The target is an ATP-binding protein from Croceicoccus, possibly a single domain of it.

Target sequence: MPSRSDPFIRVPANLEAVRDLAAWAQGACSDAGVADDIALELELALVEAATNIVVHAMPGDGNADAVGEITCTAHFTADAVRFTLNDDGAPAPAGTFTTATTPADPLAETGRGMAILQLCIDELEYSRANGRNRLELRRRLPAR

Starting nanobody, numbered sequentially along the chain: EVQLVESGGGLVQAGGSLRLSCVASGITDEDGLRAWYRQPPGNERDWVATILGDKSASADSVKGRFTVSRDNAKNTLYLQMNSLEPEDTATYYCWDYGQRIWGQGTLVTVSS

The predicted pose of the binder on its target:
């Protein structure tokens, strides 16, 4: 469970709303005292993660009103941050969020998005339970 | 003034190697996110490789042949290109994500 003081956002699962998530993340990082360069890296990681959710977990079924939602909670400690994204879309395809160091895998998805995500984040964990996807992104931070 | 300057391009035969350099000046984040892109003649700019600290990733088309690295003491990003193919012919650009700036580019021509 997130702390009551943890920043939280809910956005519709579409590409325009990913911009709102990015702005929220920048604000959360700024409020937590995260250096601007690290905050940019975290924002980029969240954009790539959320874009993946929109593209893969929330496929269009011909009804625009059936668009799902993404929620995100940020949890900051003295030396780390954790972003937890949840959605109720389709399960992610196997291998979408691998933590393996396999060099020849197409983790650079149809572009550079997964490569950037994995460079900006220390640990990525995906799970699914009760019809919901949970994606956890963790990054170590310099002491503040 | 913040700038990126690429060098090391030139003409090379297929199967050959080149090492590109990108010297950054005026940038305070030595371990920040930087990338190599390339623009083949008449085409859009394509991602080649990205580095953050000592971690890197590269496009499938160059994986195993190109290696990105950095020398923080010189604030320089490198691209080692091996087993070059004619399809690698392009102007190669350095990109800094934090400053959102491009270098001027360095031309690599790979002859068959």
């Amino acid at each position: 469970m997130p702390s009551r003081s943890d920043p939280f956002i809910r956005v519709p699962a579409n590409l325009e709303a990913v911009r709102d998530l990015a702005a929220w993340a920048q604000g959360a990082c700024s409020d937590a005292g995260v250096a601007d360069d690290i905050a940019l890296e975290l924002e980029l990681a969240l954009v790539e993660a959320a874009t993946n959710i929109v593209v893969h977990a929330m496929p269009g079924d011909g009804n625009a009103d059936a668009v799902g939602e993404i929620t995100c909670t940020a949890h900051f400690t003295a030396d780390a941050v954790r972003f937890t994204l949840n959605d109720d879309g389709a399960p992610a395809p196997a291998g979408t969020f691998t933590t393996a160091t396999t060099p020849a895998d197409p983790l650079a998805e149809t572009g550079r998005g997964m490569a950037i995500l994995q460079l900006c984040i220390d640990e990525l964990e995906y799970s699914r339970a009760n019809g919901r996807n949970r994606l956890e992104l963790r990054r170590r931070l310099p002491a503040r | 003034e913040v700038q990126l300057v690429e060098s090391g391009g030139g003409l090379v035969q297929a199967g050959g190697s080149l090492r590109l350099s990108c010297v950054a000046s005026g940038i305070t984040d030595e371990d920040g996110l930087r990338a190599w892109y390339r623009q083949p003649p008449g085409n859009e700019r394509d991602w080649v490789a990205t580095i953050l600290g000592d971690k890197s990733a590269s496009a499938d088309s160059v994986k195993g042949r190109f290696t990105v690295s950095r020398d923080n003491a010189k604030n320089t990003l490198y691209l080692q290109m091996n087993s070059l193919e004619p399809e690698d012919t392009a102007t190669y650009y350095c990109w800094d994500y934090g400053q959102r700036i491009w270098g001027q580019g360095t031309l690599v021509t790979v002859s068959s």

All structures and binding outcomes described here are computed predictions, and none comes from an experiment.

The variant combining I51V, S56R and A57G in the binder's CDR2 is predicted to bind more weakly than the starting design, which serves as the template, the best design so far. Neither has a reliably modelled position on the target, so contacts cannot explain the difference. The changes are dropped.

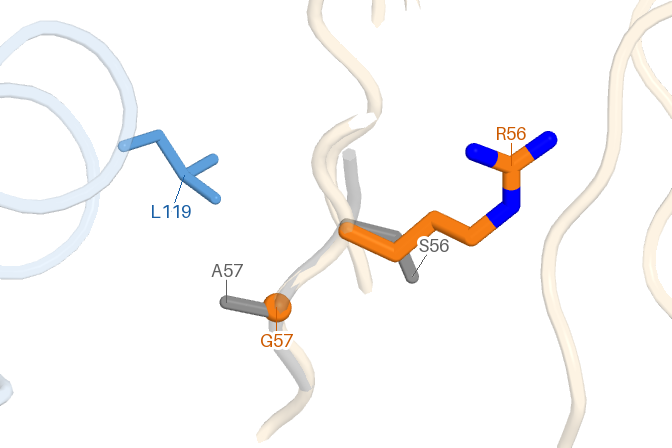
Binder changes A57G and S56R near target L119, with the old binder laid onto the new pose, old side chains in gray, new ones in orange and target residues in blue. Throughout, dashed lines are the polar contacts of just the one model drawn; the text counts only contacts that most of the models share.

Relative to the template, Y97W in CDR3 is predicted to disfavor complex formation. Tryptophan offers a larger aromatic surface than tyrosine, but the binder's placement remains uncertain with either ring. Y97 stays.

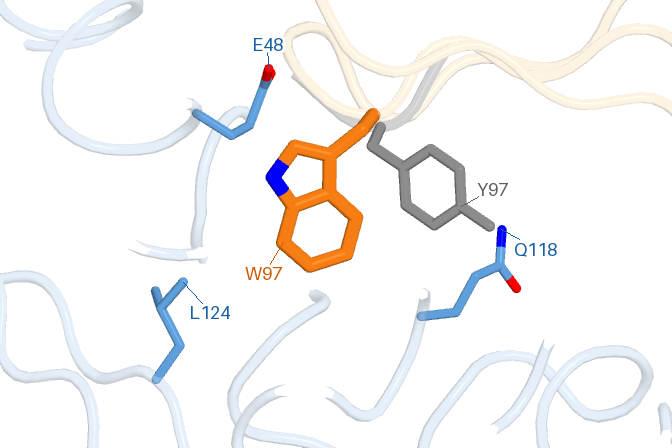
Binder Y97W with target E48, Q118 and L124, the old binder laid onto the new pose.

For L52V in CDR2, the computed verdict is an impaired binder. The side chain becomes shorter and branches closer to the backbone, but with no dependable pose before or after, the cause is unclear. The template is unchanged.

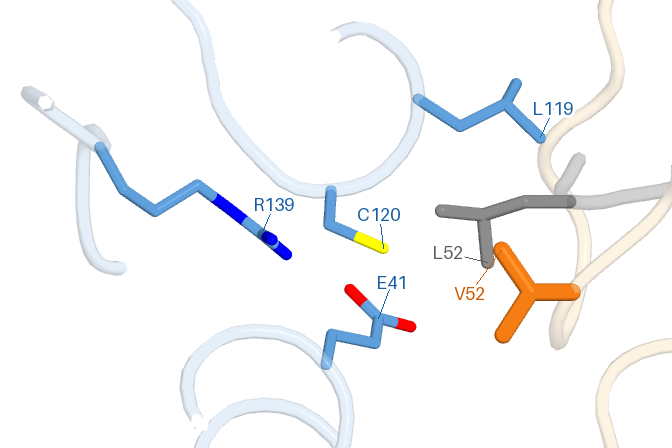
Binder L52V with target E41, L119, C120 and R139.

Together, D29I and L33T in CDR1, K55N in CDR2 and G98T in CDR3 decrease the binder's predicted affinity. The set removes two charges and alters all three loops without producing a well-defined complex. No single change can be blamed, and none is kept.

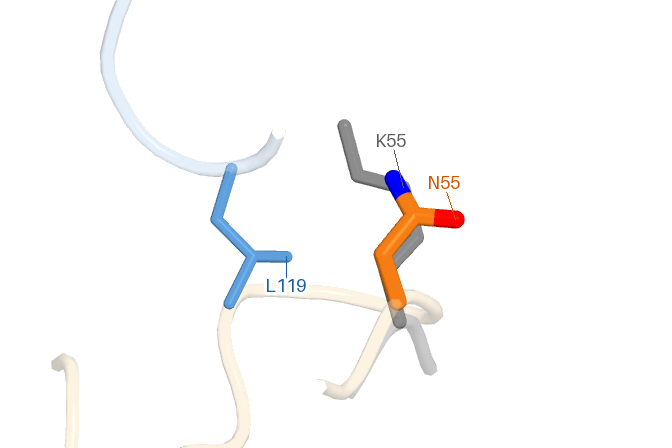
Binder K55N near target L119, the old binder laid onto the new pose.

The Y97M variant is predicted to be affinity-lowering. A flexible, nonpolar methionine replaces the CDR3 ring, and the binder still has no settled position from which to read a reason. The starting design remains the template.

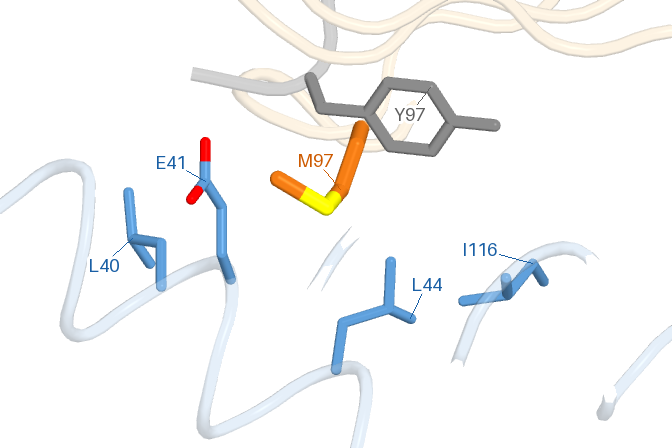
Binder Y97M with target L40, E41, L44 and I116.

Given D29I in CDR1 with L52V and G53H in CDR2, the variant is expected to surpass the template in binding. A credible pose now appears against the target's helices. Binder V52 rests on target E41 and L119, and binder H53 forms a hydrogen bond with E41, while I29 makes no lasting contact. Histidine gives the acidic E41 a partner that glycine's missing side chain cannot, which may help locate the loop. However, L52V fared worse alone and G53H is not tested separately, so the gain belongs to the combination. All three changes enter the template.

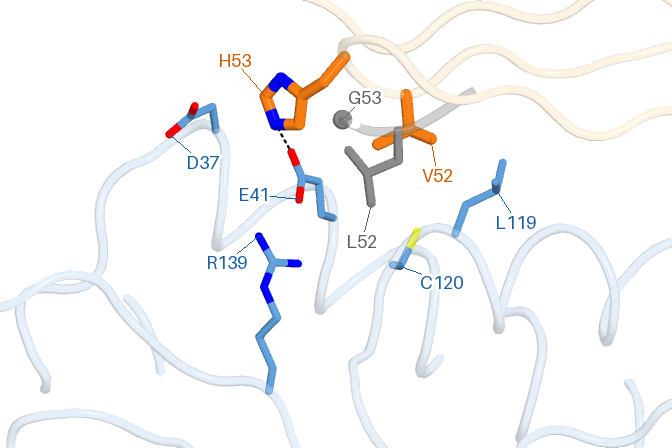
Binder L52V and G53H with target D37, E41, L119, C120 and R139.

The variant carrying V52K, K55I and A57M in CDR2 is a weaker predicted binder than the template. In the template, V52 lies against target E41 and L119, K55 grazes L119, and A57 sits on A115 and L119. After the changes, the pose is no longer dependable. A charge at position 52 or extra bulk at 57 could suit this partly nonpolar surface poorly, but their effects cannot be separated. The set is discarded.

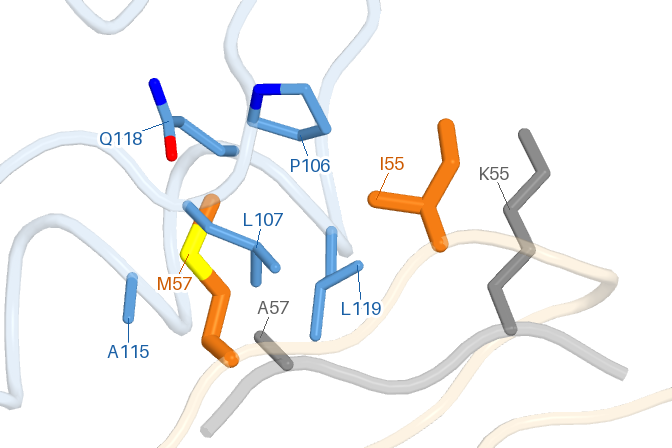
Binder A57M and K55I with target P106, L107, A115, Q118 and L119.

Relative to this template, Y97W appears in the modelling to disfavor complex formation. Binder Y97 leans on target L44, whereas the tryptophan variant cannot be placed with confidence. The larger ring may be hard to accommodate among its present neighbors, and tyrosine is retained.

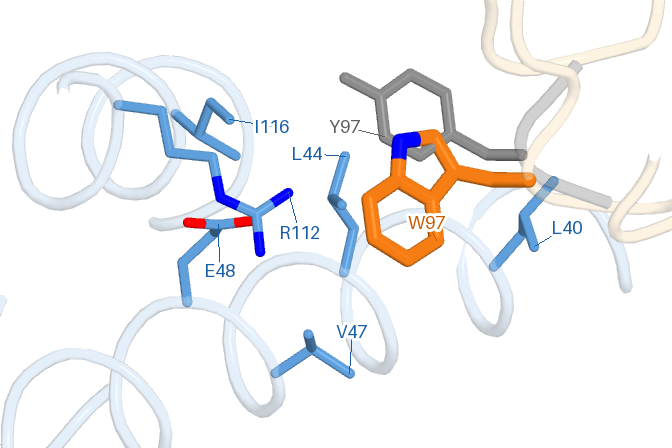
Binder Y97W with target L40, L44, V47, E48, R112 and I116.

For L33V in CDR1, the computed verdict is an improved binder. Leucine touches target L40, E41 and L44, while valine keeps the two leucines and releases E41. Binder framework residue W47 also loses its contact with target I116. Fewer contacts are thus no obstacle here, perhaps because the compact valine fits the nonpolar patch without crowding a charged side chain. V33 is carried forward.

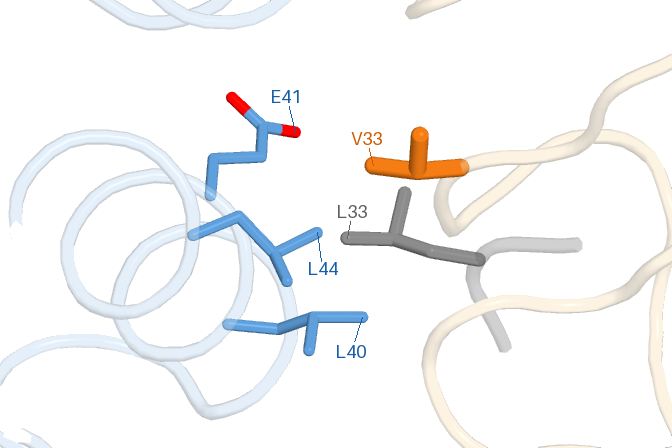
Binder L33V with target L40, E41 and L44.

Within CDR3, G98D sharply decreases the predicted affinity. The glycine only brushes target L40, yet with aspartate the complex loses its defined pose. A carboxylate is plausibly unwelcome beside a leucine on an otherwise acidic helix, and the loop may also need glycine's backbone freedom. G98 stays.

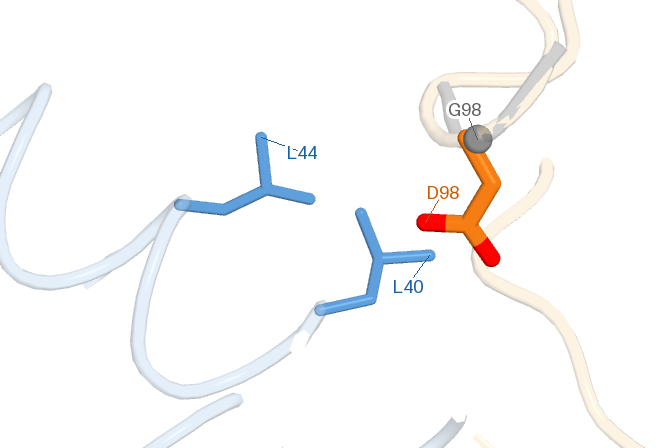
Binder G98D with target L40 and L44, the variant laid onto the earlier design's pose.

The S56N variant, altered in CDR2, is predicted to be affinity-lowering. Serine and asparagine both make only marginal contact with target L119, so the contacts do not account for the result. The change is not kept.

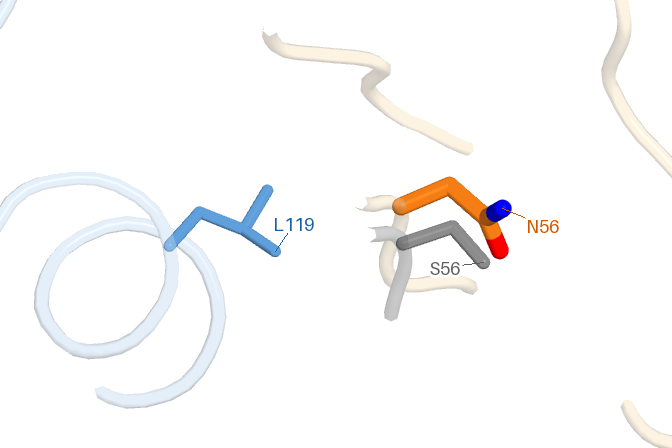
Binder S56N near target L119.

Given Y97W on the current template, the variant is expected to bind better. Tyrosine contacts target L44 and I116. Tryptophan instead spreads over L40, E43, L44 and V47 and forms a hydrogen bond to the backbone of L40, while binder W47 regains target I116. The broad indole suits this largely nonpolar stretch of helix, and its NH can donate to a backbone carbonyl. This template differs only by L33V from the last one on which tryptophan fared worse, which suggests that the smaller residue at 33 lets the ring settle. W97 joins the template.

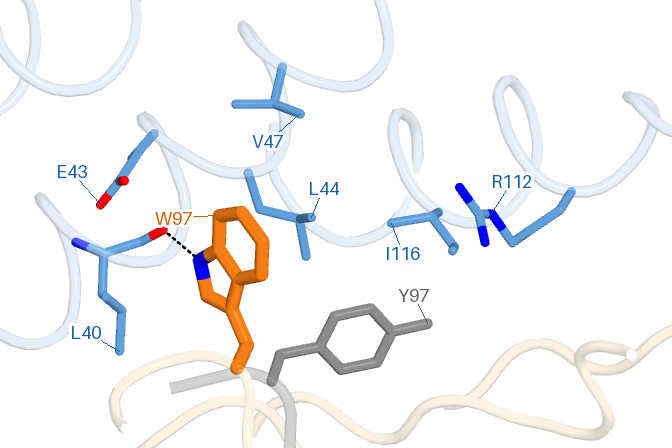
Binder Y97W with target L40, E43, L44, V47, R112 and I116.

The variant combining R34L in CDR1, H53N and S56I in CDR2, and R100D in CDR3 is a stronger predicted binder than the template. Binder N53 keeps the hydrogen bond that histidine made to target E41, adds one to the backbone of D37, and nestles against both residues. Position 34 has no persistent contact before or after, position 56 still only skims L119, and R100D gives up a salt bridge to target E43.

The pose also shifts. Binder V33 gains contact with target L40, V52 gains L40 and L44, and binder D31 is no longer close to the like-charged target D37. In exchange, binder W47 leaves target I116 and T50 leaves L119. The added hydrogen bond, the new nonpolar packing and the relieved repulsion may outweigh the losses, though no one change can take the credit. All four are carried forward.

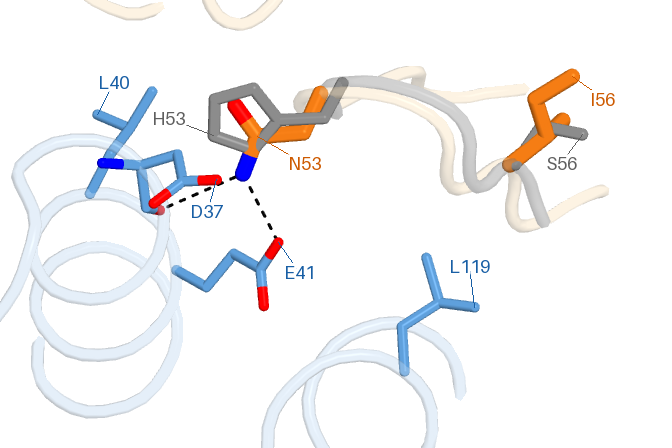
Binder H53N and S56I with target D37, L40, E41 and L119, the old binder laid onto the new pose.

Relative to the template, N53Q in CDR2 is predicted to disfavor complex formation. Glutamine still touches target D37 and E41 and bonds to the D37 backbone, but it loses the hydrogen bond to E41. Binder V52 also comes away from L40, and K55 stops packing against E41. A new contact between binder W97 and L40, and the easing of repulsion between binder D54 and E41, apparently do not compensate. Since both residues end in an amide, the extra methylene probably spoils the spacing needed to engage both target residues. N53 stays.

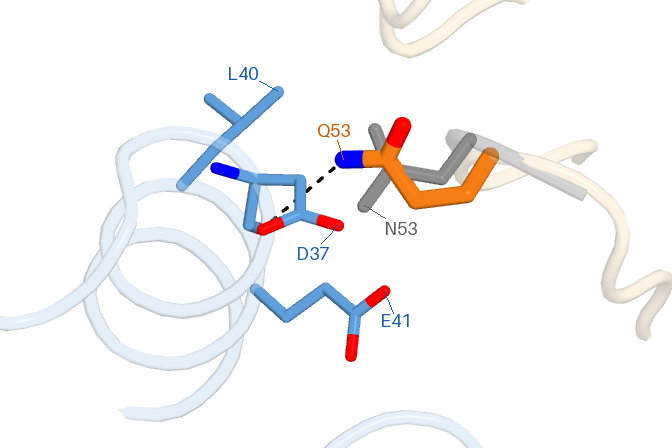
Binder N53Q with target D37, L40 and E41.

For V33P in CDR1, V52L and I56T in CDR2, and W97Y in CDR3, the computed verdict is a severely impaired binder. In the template, both valines cover target L40 and L44, W97 lies along E43, L44 and V47, and I56 is at the fringe of L119. The variant has no reliable pose. Three residues that meet target L44 change at once, and proline also constrains the backbone, so disruption of this shared patch is a likely cause. None of the changes is kept.

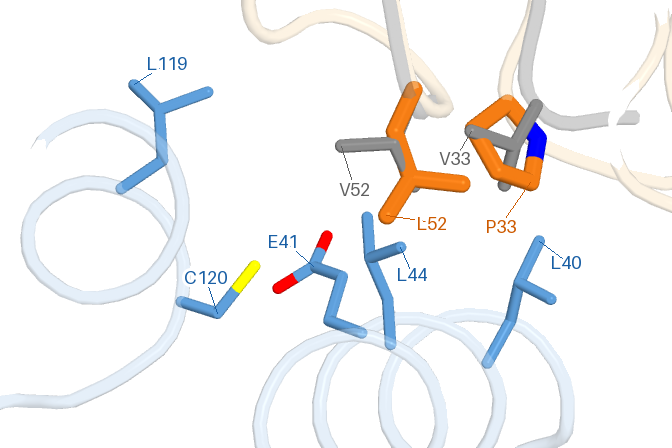
Binder V52L and V33P with target L40, E41, L44, L119 and C120, the variant laid onto the earlier design's pose.

Together, D31S and V33Y in CDR1 and N53R and K55Y in CDR2 greatly decrease the predicted affinity. Template D31 has little contact beyond a light touch on target L40, but V33 covers L40 and L44, and N53 bonds to D37 and E41. Binder K55 lies against E41 and L119, forming a salt bridge with the former and a hydrogen bond to the backbone of the latter, despite the nearby positive charge of target R139. With the changes, no trustworthy pose remains. Bulky residues at 33 and 53 and the loss of lysine's charge could each contribute. The template is retained.

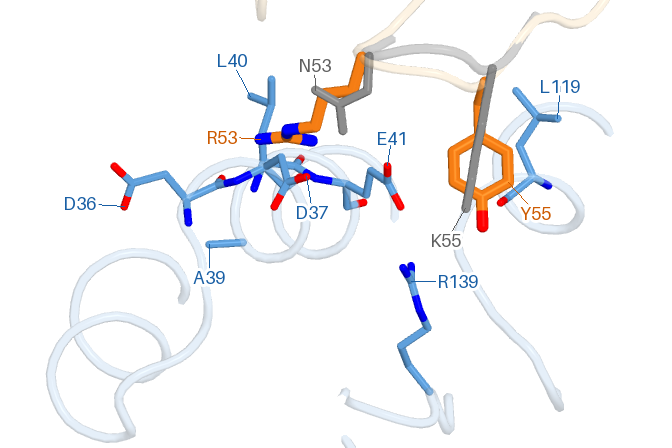
Binder K55Y and N53R with target D36, D37, A39, L40, E41, L119 and R139, the variant laid onto the earlier design's pose.

The best design overall carries D29I, L33V, R34L, L52V, G53N, S56I, Y97W and R100D. It is predicted to bind far better than the starting nanobody, through a confidently modelled interface.

Final sequence: EVQLVESGGGLVQAGGSLRLSCVASGITIEDGVLAWYRQPPGNERDWVATIVNDKIASADSVKGRFTVSRDNAKNTLYLQMNSLEPEDTATYYCWDWGQDIWGQGTLVTVSS

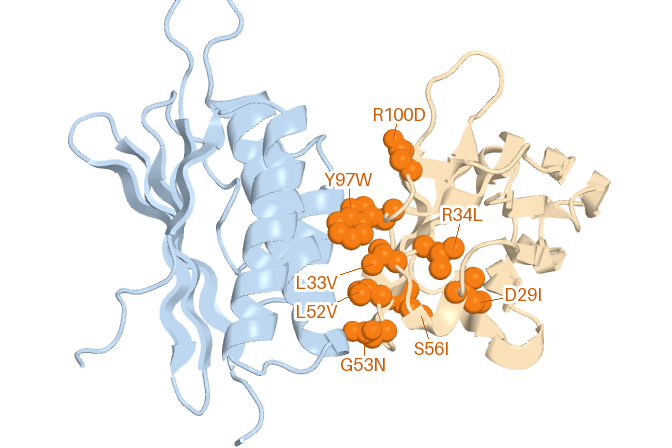
The whole final complex, with the target in pale blue, the binder in pale orange and side chains that differ from the start as orange spheres.

The predictions favor a binder that covers the target's helical patch around L40 and L44 with well-fitted nonpolar side chains. Compact valines at binder positions 33 and 52 serve here, together with a tryptophan at 97 that extends over target E43, L44 and V47. These choices depend on their neighbors: valine at 52 appears in an improved design only alongside other changes, and tryptophan helps only once position 33 is valine.

At the acidic edge of the patch, the predictions favor a short amide at binder position 53, bonding to target E41 and the D37 backbone, and a lysine at 55, pairing with E41 and the L119 backbone. The neighboring helix is met by unchanged binder residues, with Y37 hydrogen bonding to target R112, W47 against R112 and A115, T50 on I116 and A57 on A115. A salt bridge from binder position 100 to target E43 appears dispensable.

The changes to avoid, on these predictions, are aspartate in place of binder G98, glutamine at 53 and asparagine at 56. Proline or a large ring at 33, lysine at 52 and replacement of K55 also warrant caution, although each is seen only in combination with other changes.